# Substitutions in a minibinder against fructose-1,6-bisphosphatase

A lone tryptophan marked the binding site on class 1 fructose-1,6-bisphosphatase from Methanocorpusculum labreanum. It lay on a helix rich in acidic residues and threonines, beside a glutamate-rich loop.

Target sequence: MRGSVFGFVPSFRIRFFASSTHIIDTMKTLQEYLSASHAPEDLGKIIMMIADQAGPIRSAFISNQNYAGSTNSSGEDQAEMDTWADTRITSVLQESGLVRSIASEEQEDITEMSPSAKYSVVMDPLDGSSLIKVNLTVGTIVGIYEGDVLQAGNKLRAAFYMLYGPLTTLTISLGNGVSIFAMNEEGTYVLLKENVRIPEGTLCGSGGLRPEWTEKHIQYMNAIECEGGKNRYSGSFVADFHQILEYGGVYAYPATKKSASGKLRLVFEINPIGFLAVQAGGAVSNGESSTLEIVPTKVHQRTPVYVGSKGMIAKIEAIR

The binder had 63 residues and met the target with two helices.

Starting sequence: GRAEEIARKLEGLNRIYVQNVKKAIRKYREEGEGDDEAFAYLIRMLKMLHRLHVEAVERLLAQ

This is the structural model for those sequences.
Amino acid sequence: MRGSVFGFVPSFRIRFFASSTHIIDTMKTLQEYLSASHAPEDLGKIIMMIADQAGPIRSAFISNQNYAGSTNSSGEDQAEMDTWADTRITSVLQESGLVRSIASEEQEDITEMSPSAKYSVVMDPLDGSSLIKVNLTVGTIVGIYEGDVLQAGNKLRAAFYMLYGPLTTLTISLGNGVSIFAMNEEGTYVLLKENVRIPEGTLCGSGGLRPEWTEKHIQYMNAIECEGGKNRYSGSFVADFHQILEYGGVYAYPATKKSASGKLRLVFEINPIGFLAVQAGGAVSNGESSTLEIVPTKVHQRTPVYVGSKGMIAKIEAIR
Amino acid sequence: GRAEEIARKLEGLNRIYVQNVKKAIRKYREEGEGDDEAFAYLIRMLKMLHRLHVEAVERLLAQ
């Protein structure tokens, strides 16, 4: 029994000089972070209730795959998991009575819940779900508003995402910068990194098909690649953004010749991720101006997006 | 009271269940009507939605 070794001096901690000295000062949990950040009680509960679904969601990847004798059709497995994750999170929030309304990428319409509740939720329950069958990284993206869901992204009260990779991580901002937590063996989120800043960098990744890219986008991507930018596009927006938090660079899903609005959803994907990017010192743009200033008029509204290092966003906005 | 609160929460869970059942049936009618494989998929989805609903109700009642 050695954990709290204080046999000599009442203030043993101040005299502890071992090379691995941080043993006694425990890592901050997500719950402790929310308390220390003075998150309103209902907001903190909503965040924790959603965050706690990561374990069940990961377990459902196995349960819904039917390992023995699988006859899975292409696309049906991802749709089942999309529905599973959406239904699980929505039910938990409904049970709580703490949520006014929810808008989900998986639902056509806003779901009204508790009209007197202060907070509403926007979410993409399983971002990158087409990658589940090939065992690549996916995640859950969440934004929380005071009041209704159809507000500009710069009005978000909180944004976070869970990433289901080698670690289960949670990346969050309450408008106070960005922190990353990792789930430990006990199922508790513990602080991995605080005060996260997106460095300048040249990682790049773009959705859409190159023959369908606009001239502006082609010029942008060619310039990055010719200067040695590494291509890092997985098809999971949340996973690719997570790399940018560490290394800098840009993720793009541009306007294309076939789709001037691009692919990604403003409300569920771009706004929560863009809010986090800005809170980490980066930027988010449709190629001309910030997407966080756009007031959505439809729940499923799309927009082109460039998100990452400030310098990389300035470059796309400078191209005529 | 307590019973009335449970009833309101159960009604909310029922609405989510019905909403998702209707979505699954609409998707089948729009994309798969008449196809045996699509119908089998619909049945699998309805069974999954039922399990999720039962689990949600059980969580609520265990509080």

All structures and effects on binding described here came from computational prediction, and none was measured. Each design was compared with the parent sequence, meaning the best one up to that point, and every substitution was in the binder.

## 1. Position 59

Changing arginine 59 to aspartate was predicted to impair binding. On helix 2, the arginine had formed a salt bridge with target Glu95, whereas aspartate set a like charge beside it. A new bridge from binder Glu55 to target Arg88 apparently did not compensate.

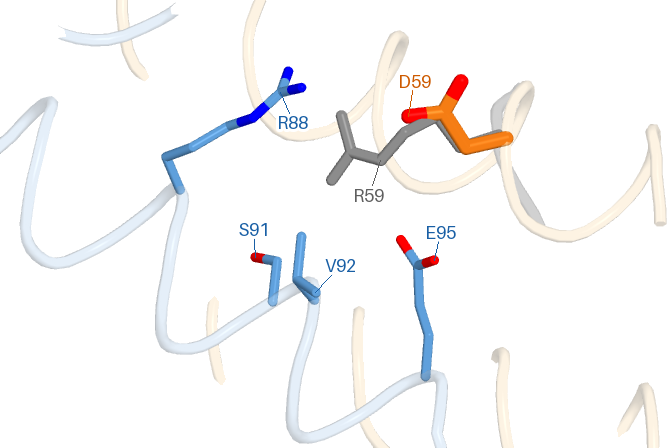
Arginine 59 (gray) to aspartate (orange), with target Arg88, Ser91, Val92 and Glu95 in blue. Only one of the repeated predictions is pictured each time, with dashes for its possible hydrogen bonds; the text follows the consensus of the predictions, so the two can differ.

## 2. Position 52

Leucine 52 to alanine was computed to be strongly unfavorable. This helix 2 leucine had rested against target Trp84 and Thr87, while alanine only grazed Thr87. The short side chain probably left the tryptophan's nonpolar surface poorly covered.

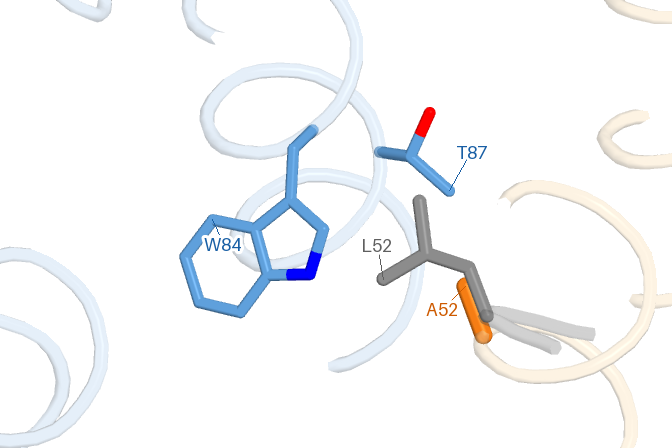
Leucine 52 to alanine, beside target Trp84 and Thr87.

## 3. Position 20

The design with asparagine 20 to histidine underperformed in silico. From helix 1, asparagine had hydrogen-bonded to target Thr87 and Gln107. Histidine kept the Thr87 bond, bonded to Asp86 in place of Gln107 and lay against Thr83 and Asp86. These contacts did not clearly explain the decline.

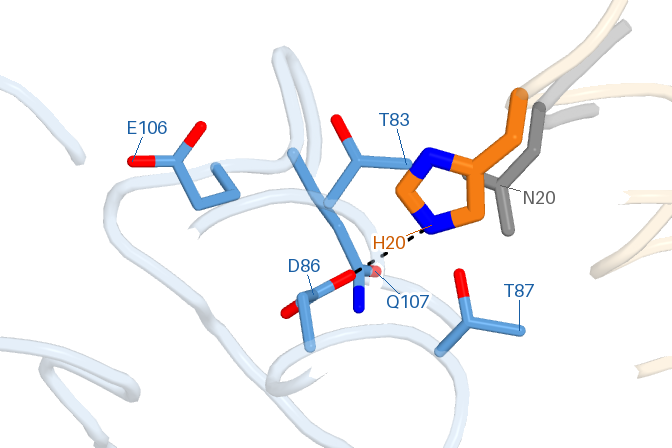
Asparagine 20 to histidine, with target Thr83, Asp86, Thr87 and Gln107.

## 4. Positions 37, 48, 49 and 59

Together, glutamate 37 to asparagine, methionine 48 to phenylalanine, leucine 49 to phenylalanine and arginine 59 to isoleucine were predicted to impair binding severely. No reliable complex emerged. Binder Met48 had fitted against target Glu80, Thr83 and Trp84, so adjacent aromatic rings may have crowded helix 2, and isoleucine could not form the Glu95 salt bridge. No single cause was isolated.

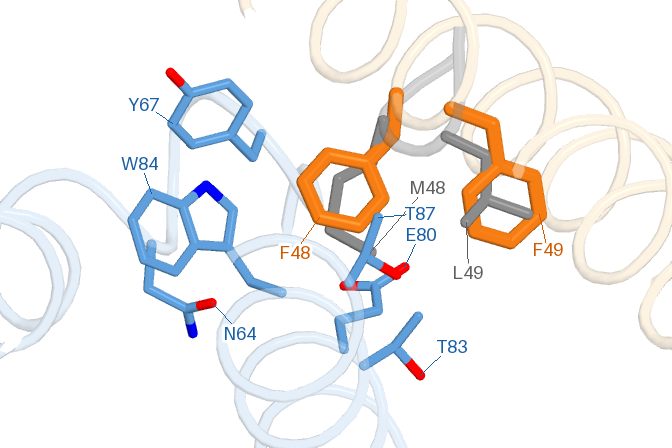
Methionine 48 and leucine 49 to phenylalanine, with target Glu80, Thr83, Trp84 and Thr87.

## 5. Position 13

Leucine 13 to histidine underperformed by a wide margin in silico. On helix 1, leucine had nestled among target Ser91, Gln94 and Glu95. Histidine hydrogen-bonded to Ser91 but lost Gln94, and binder Arg59 and Gln63 gained bonds to target Ser91 and Glu95, respectively. A snug nonpolar fit seemingly mattered more than added hydrogen bonds.

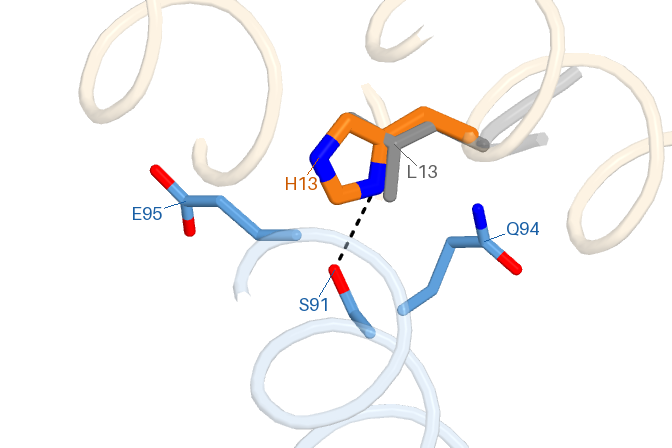
Leucine 13 to histidine, among target Ser91, Gln94 and Glu95.

## 6. Position 41

Tyrosine 41 to isoleucine was computed to be roughly neutral and was not kept. Isoleucine on helix 2 still touched target Glu76, but lacked the tyrosine's hydrogen bond to that residue's backbone and its contact with Glu80. Those interactions therefore appeared dispensable.

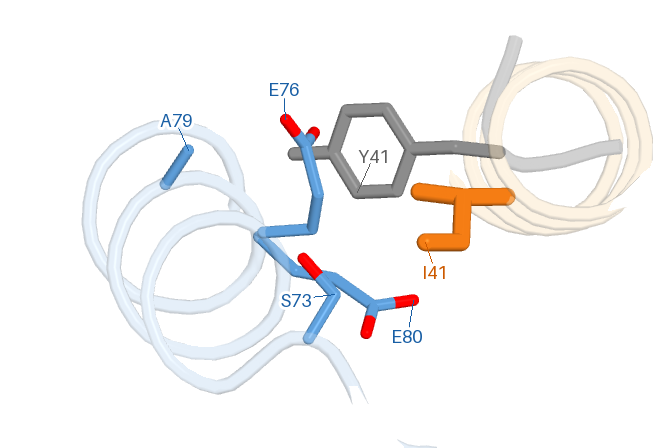
Tyrosine 41 to isoleucine, near target Glu76, Ala79 and Glu80.

## 7. Positions 13, 19, 52 and 55

Combining leucine 13 to isoleucine, glutamine 19 to glutamate, leucine 52 to isoleucine and glutamate 55 to aspartate was predicted to impair binding greatly. Binder Ile13 retained only target Glu95, although Ile52 still met Trp84 and Thr87. Position 19 lost its hydrogen bonds to target Gln107 and Thr111, Asp55 made no lasting contact, and binder Arg26 lost its salt bridge to Glu108. Poorer packing and a negative charge near the acidic loop may both have contributed.

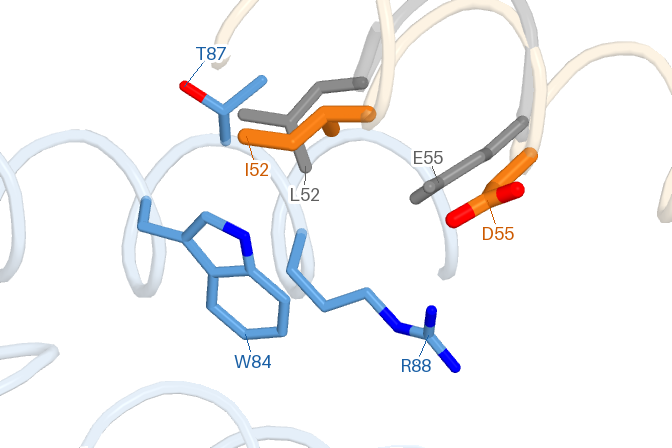
Leucine 52 to isoleucine and glutamate 55 to aspartate, with target Trp84, Thr87 and Arg88.

## 8. Positions 9 and 41

The design with lysine 9 to arginine and tyrosine 41 to phenylalanine outperformed in silico and became the parent sequence. On helix 1, lysine had hydrogen-bonded to the backbone of target Glu95, and arginine reached that of Ser96 as well. Lacking a hydroxyl, binder Phe41 gave up the Glu76 backbone bond and lay against target Asn72 and Glu76. Either substitution could have supplied the gain.

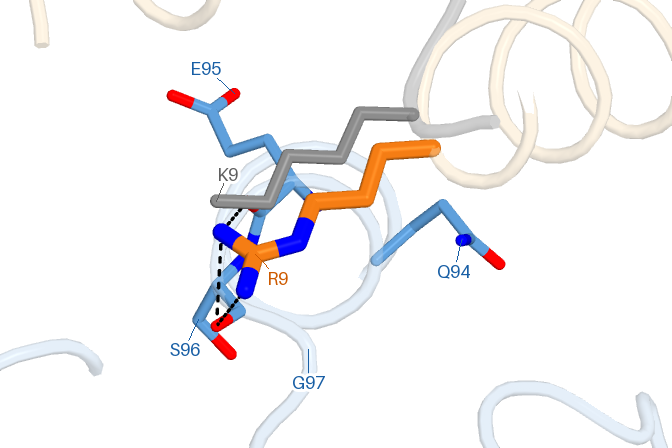
Lysine 9 to arginine, beside target Gln94, Glu95, Ser96 and Gly97.

## 9. Positions 44 and 56

Arginine 44 to methionine with alanine 56 to glycine was computed to be unfavorable. Methionine traded a salt bridge with target Glu80 for contact with Tyr67, while position 56 stayed at the fringe of the interface. The lost charge pair or glycine's tendency to loosen helix 2 could have been responsible.

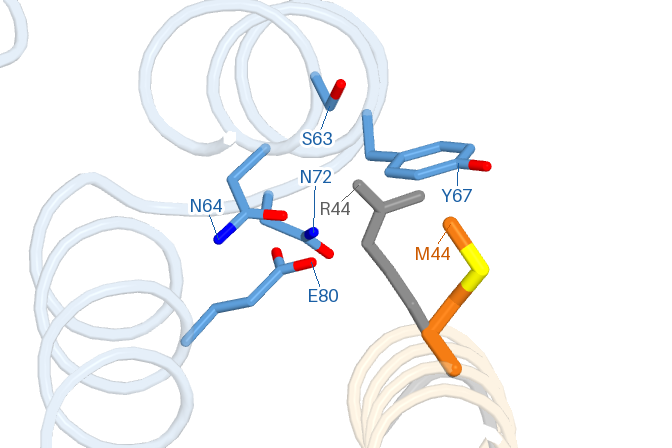
Arginine 44 to methionine, with target Tyr67, Asn72 and Glu80.

## 10. Positions 12 and 44

Pairing glycine 12 to leucine with arginine 44 to methionine underperformed markedly in silico, and the binder could not be placed with confidence. Methionine again removed the charge that paired with target Glu80. Binder Gly12 had only skimmed target Gln94, and a leucine there may have lacked room.

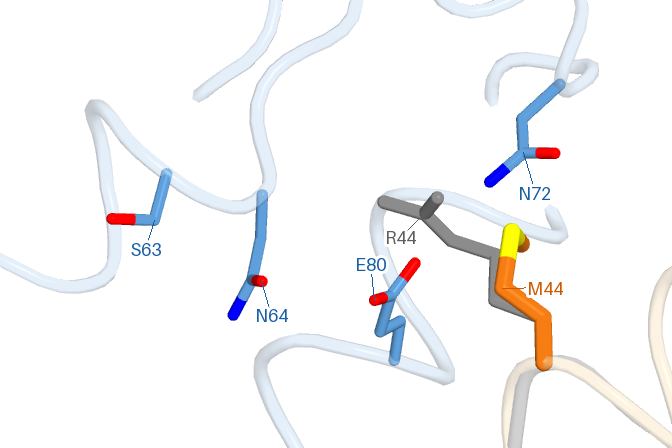
Arginine 44 to methionine, overlaid on the parent's pose near target Asn64, Asn72 and Glu80.

## 11. Positions 52 and 56

Leucine 52 to methionine plus alanine 56 to lysine was predicted to impair binding substantially. Methionine kept target Trp84 and Thr87 and added Arg88, while lysine pressed against Ser91. Binder Leu13 lost Ser91, and Arg9 exchanged its backbone bonds for a salt bridge to target Glu95. New links from binder Arg44 to Asn72 and Asp77 did not rescue the design. The bulky lysine may have displaced helix 1, though it was not tested alone.

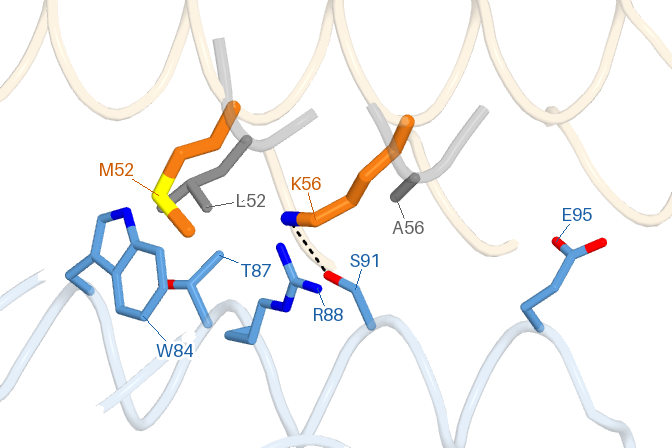
Leucine 52 to methionine and alanine 56 to lysine, with target Trp84, Thr87, Arg88 and Ser91.

## 12. Positions 52 and 60

Jointly, leucine 52 to tyrosine and leucine 60 to isoleucine were computed to be highly unfavorable, with no trustworthy binding geometry. Binder Leu60 had hardly reached target Glu95, so the likelier cause was a rigid tyrosine ring fitting poorly against Trp84 and Thr87.

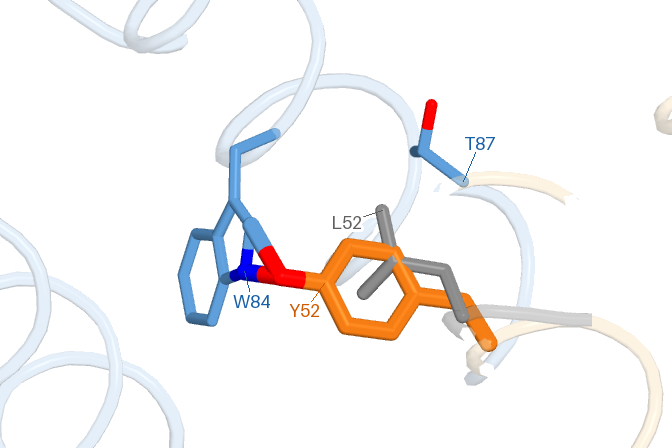
Leucine 52 to tyrosine, beside target Trp84 and Thr87.

## 13. Positions 19 and 43

Glutamine 19 to methionine with isoleucine 43 to glutamate left predicted binding about the same, and the parent sequence stood. Methionine replaced a hydrogen bond to target Gln107 with packing, apparently an even exchange. Position 43 remained off the interface, although neighboring Arg44 lost its packing against target Glu80.

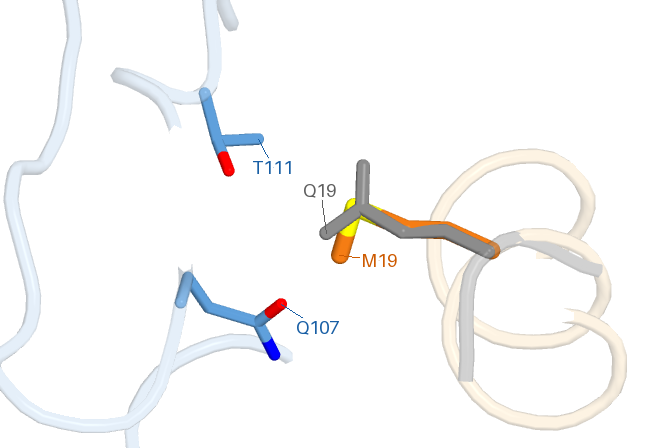
Glutamine 19 to methionine, near target Gln107 and Thr111.

## 14. Position 33

Glutamate 33 to proline made little difference in silico and was not retained. Neither residue engaged the target from this binder loop, a setting that often tolerates proline. Binder Arg9 gained contact with target Gly97 without evident benefit.

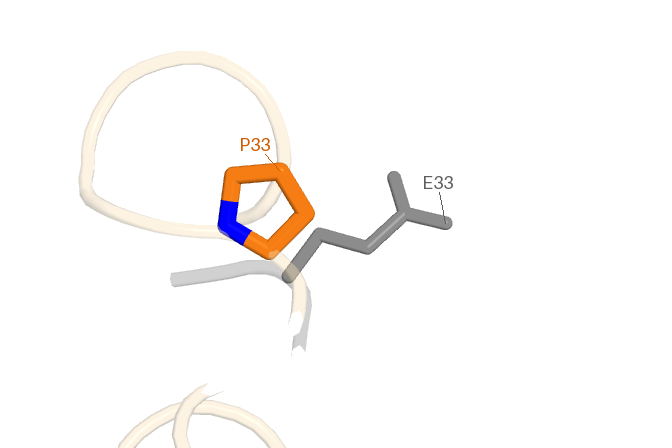
Glutamate 33 to proline, with no target residue close enough to show.

## 15. Position 9

Changing arginine 9 to leucine was predicted to improve binding and was carried forward. The hydrogen bonds to the backbone of target Glu95 and Ser96 gave way to one from the leucine's own backbone to Gln94. Since that bond did not involve the side chain, the contacts left the gain largely unexplained.

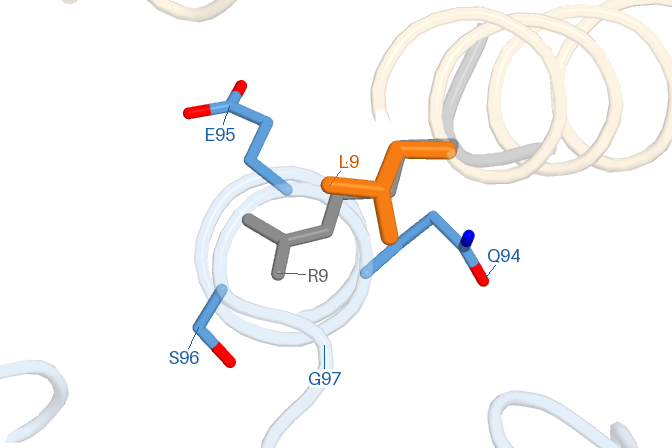
Arginine 9 to leucine, with target Gln94, Glu95, Ser96 and Gly97.

## 16. Positions 20 and 36

Asparagine 20 to lysine with aspartate 36 to proline was computed to be about neutral, and neither was adopted. Lysine formed a salt bridge with target Asp86 and leaned on Thr87, while binder Phe41 gained contact with Glu80. Losing the hydrogen bonds of binder Asn20 and Gln19 may have offset this. Position 36 stayed clear of the target.

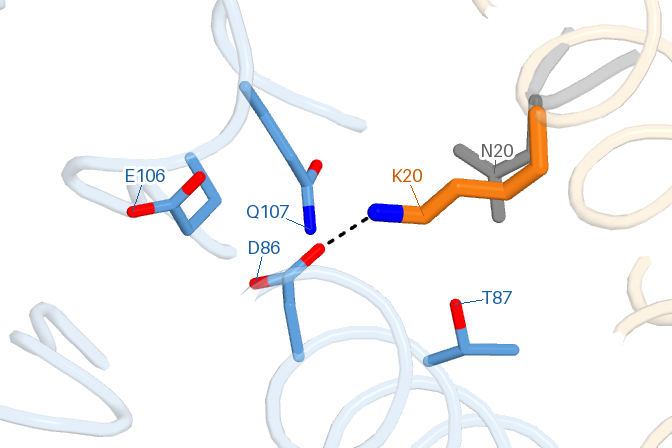
Asparagine 20 to lysine, near target Asp86, Thr87, Glu106 and Gln107.

## 17. Positions 19, 20, 46 and 52

The combination of glutamine 19 to methionine, asparagine 20 to lysine, leucine 46 to isoleucine and leucine 52 to methionine outperformed in silico and was kept. In place of the former hydrogen bonds, binder Met19 lay against target Gln107 and Lys20 paired with Asp86. Binder Met52 spanned target Trp84, Thr87 and Arg88, while Ile46 made no persistent contact. Binder Lys23 also gained a salt bridge to Glu106, and Leu49 settled onto Thr87. Met19 may have suited Lys20 because it needed no hydrogen bond to Gln107, but individual contributions were unresolved.

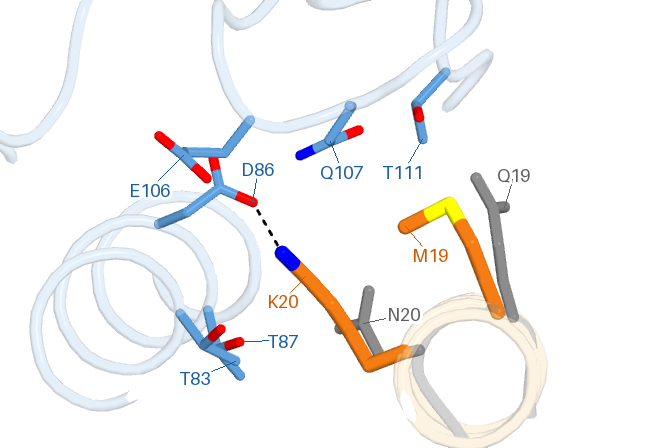
Asparagine 20 to lysine and glutamine 19 to methionine, with target Asp86, Thr87, Glu106 and Gln107.

## The final design and what the predictions favored

Design 17 was the best overall and was predicted to bind far better than the start. Its substituted residues were Leu9, Met19, Lys20, Phe41, Ile46 and Met52.

Final sequence: GRAEEIARLLEGLNRIYVMKVKKAIRKYREEGEGDDEAFAFLIRMIKMLHRMHVEAVERLLAQ

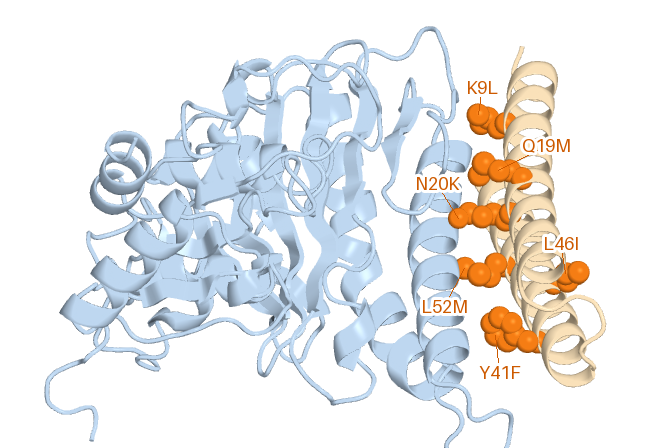
The final complex, with the target pale blue, the binder pale orange and side chains that differ from the start as orange spheres.

The predictions favored a nonpolar face along the target helix. Binder Leu13 and Ile16 covered the stretch from Thr90 to Glu95, while Met45, Met48, Leu49 and a leucine or methionine at 52 covered the surface around target Trp84. Leucine was preferred to arginine at position 9, and position 41 needed no hydroxyl.

Around this face, the predictions favored positive side chains facing the target's acids: binder Lys23 with Glu106, Arg26 with Glu108, Arg44 with Glu80 and Arg59 with Glu95. Lys20, facing Asp86, was favored only as part of the final combination. Positions 16, 23, 26 and 45 were never varied, so their roles rested on modelled contacts alone.

The predictions disfavored alanine at 52, histidine at 13 or 20 and aspartate at 59. On the weaker evidence of combined substitutions, they also argued against aromatic rings at 48, 49 or 52, bulky residues at 12 or 56, glutamate at 19 and the loss of Arg44.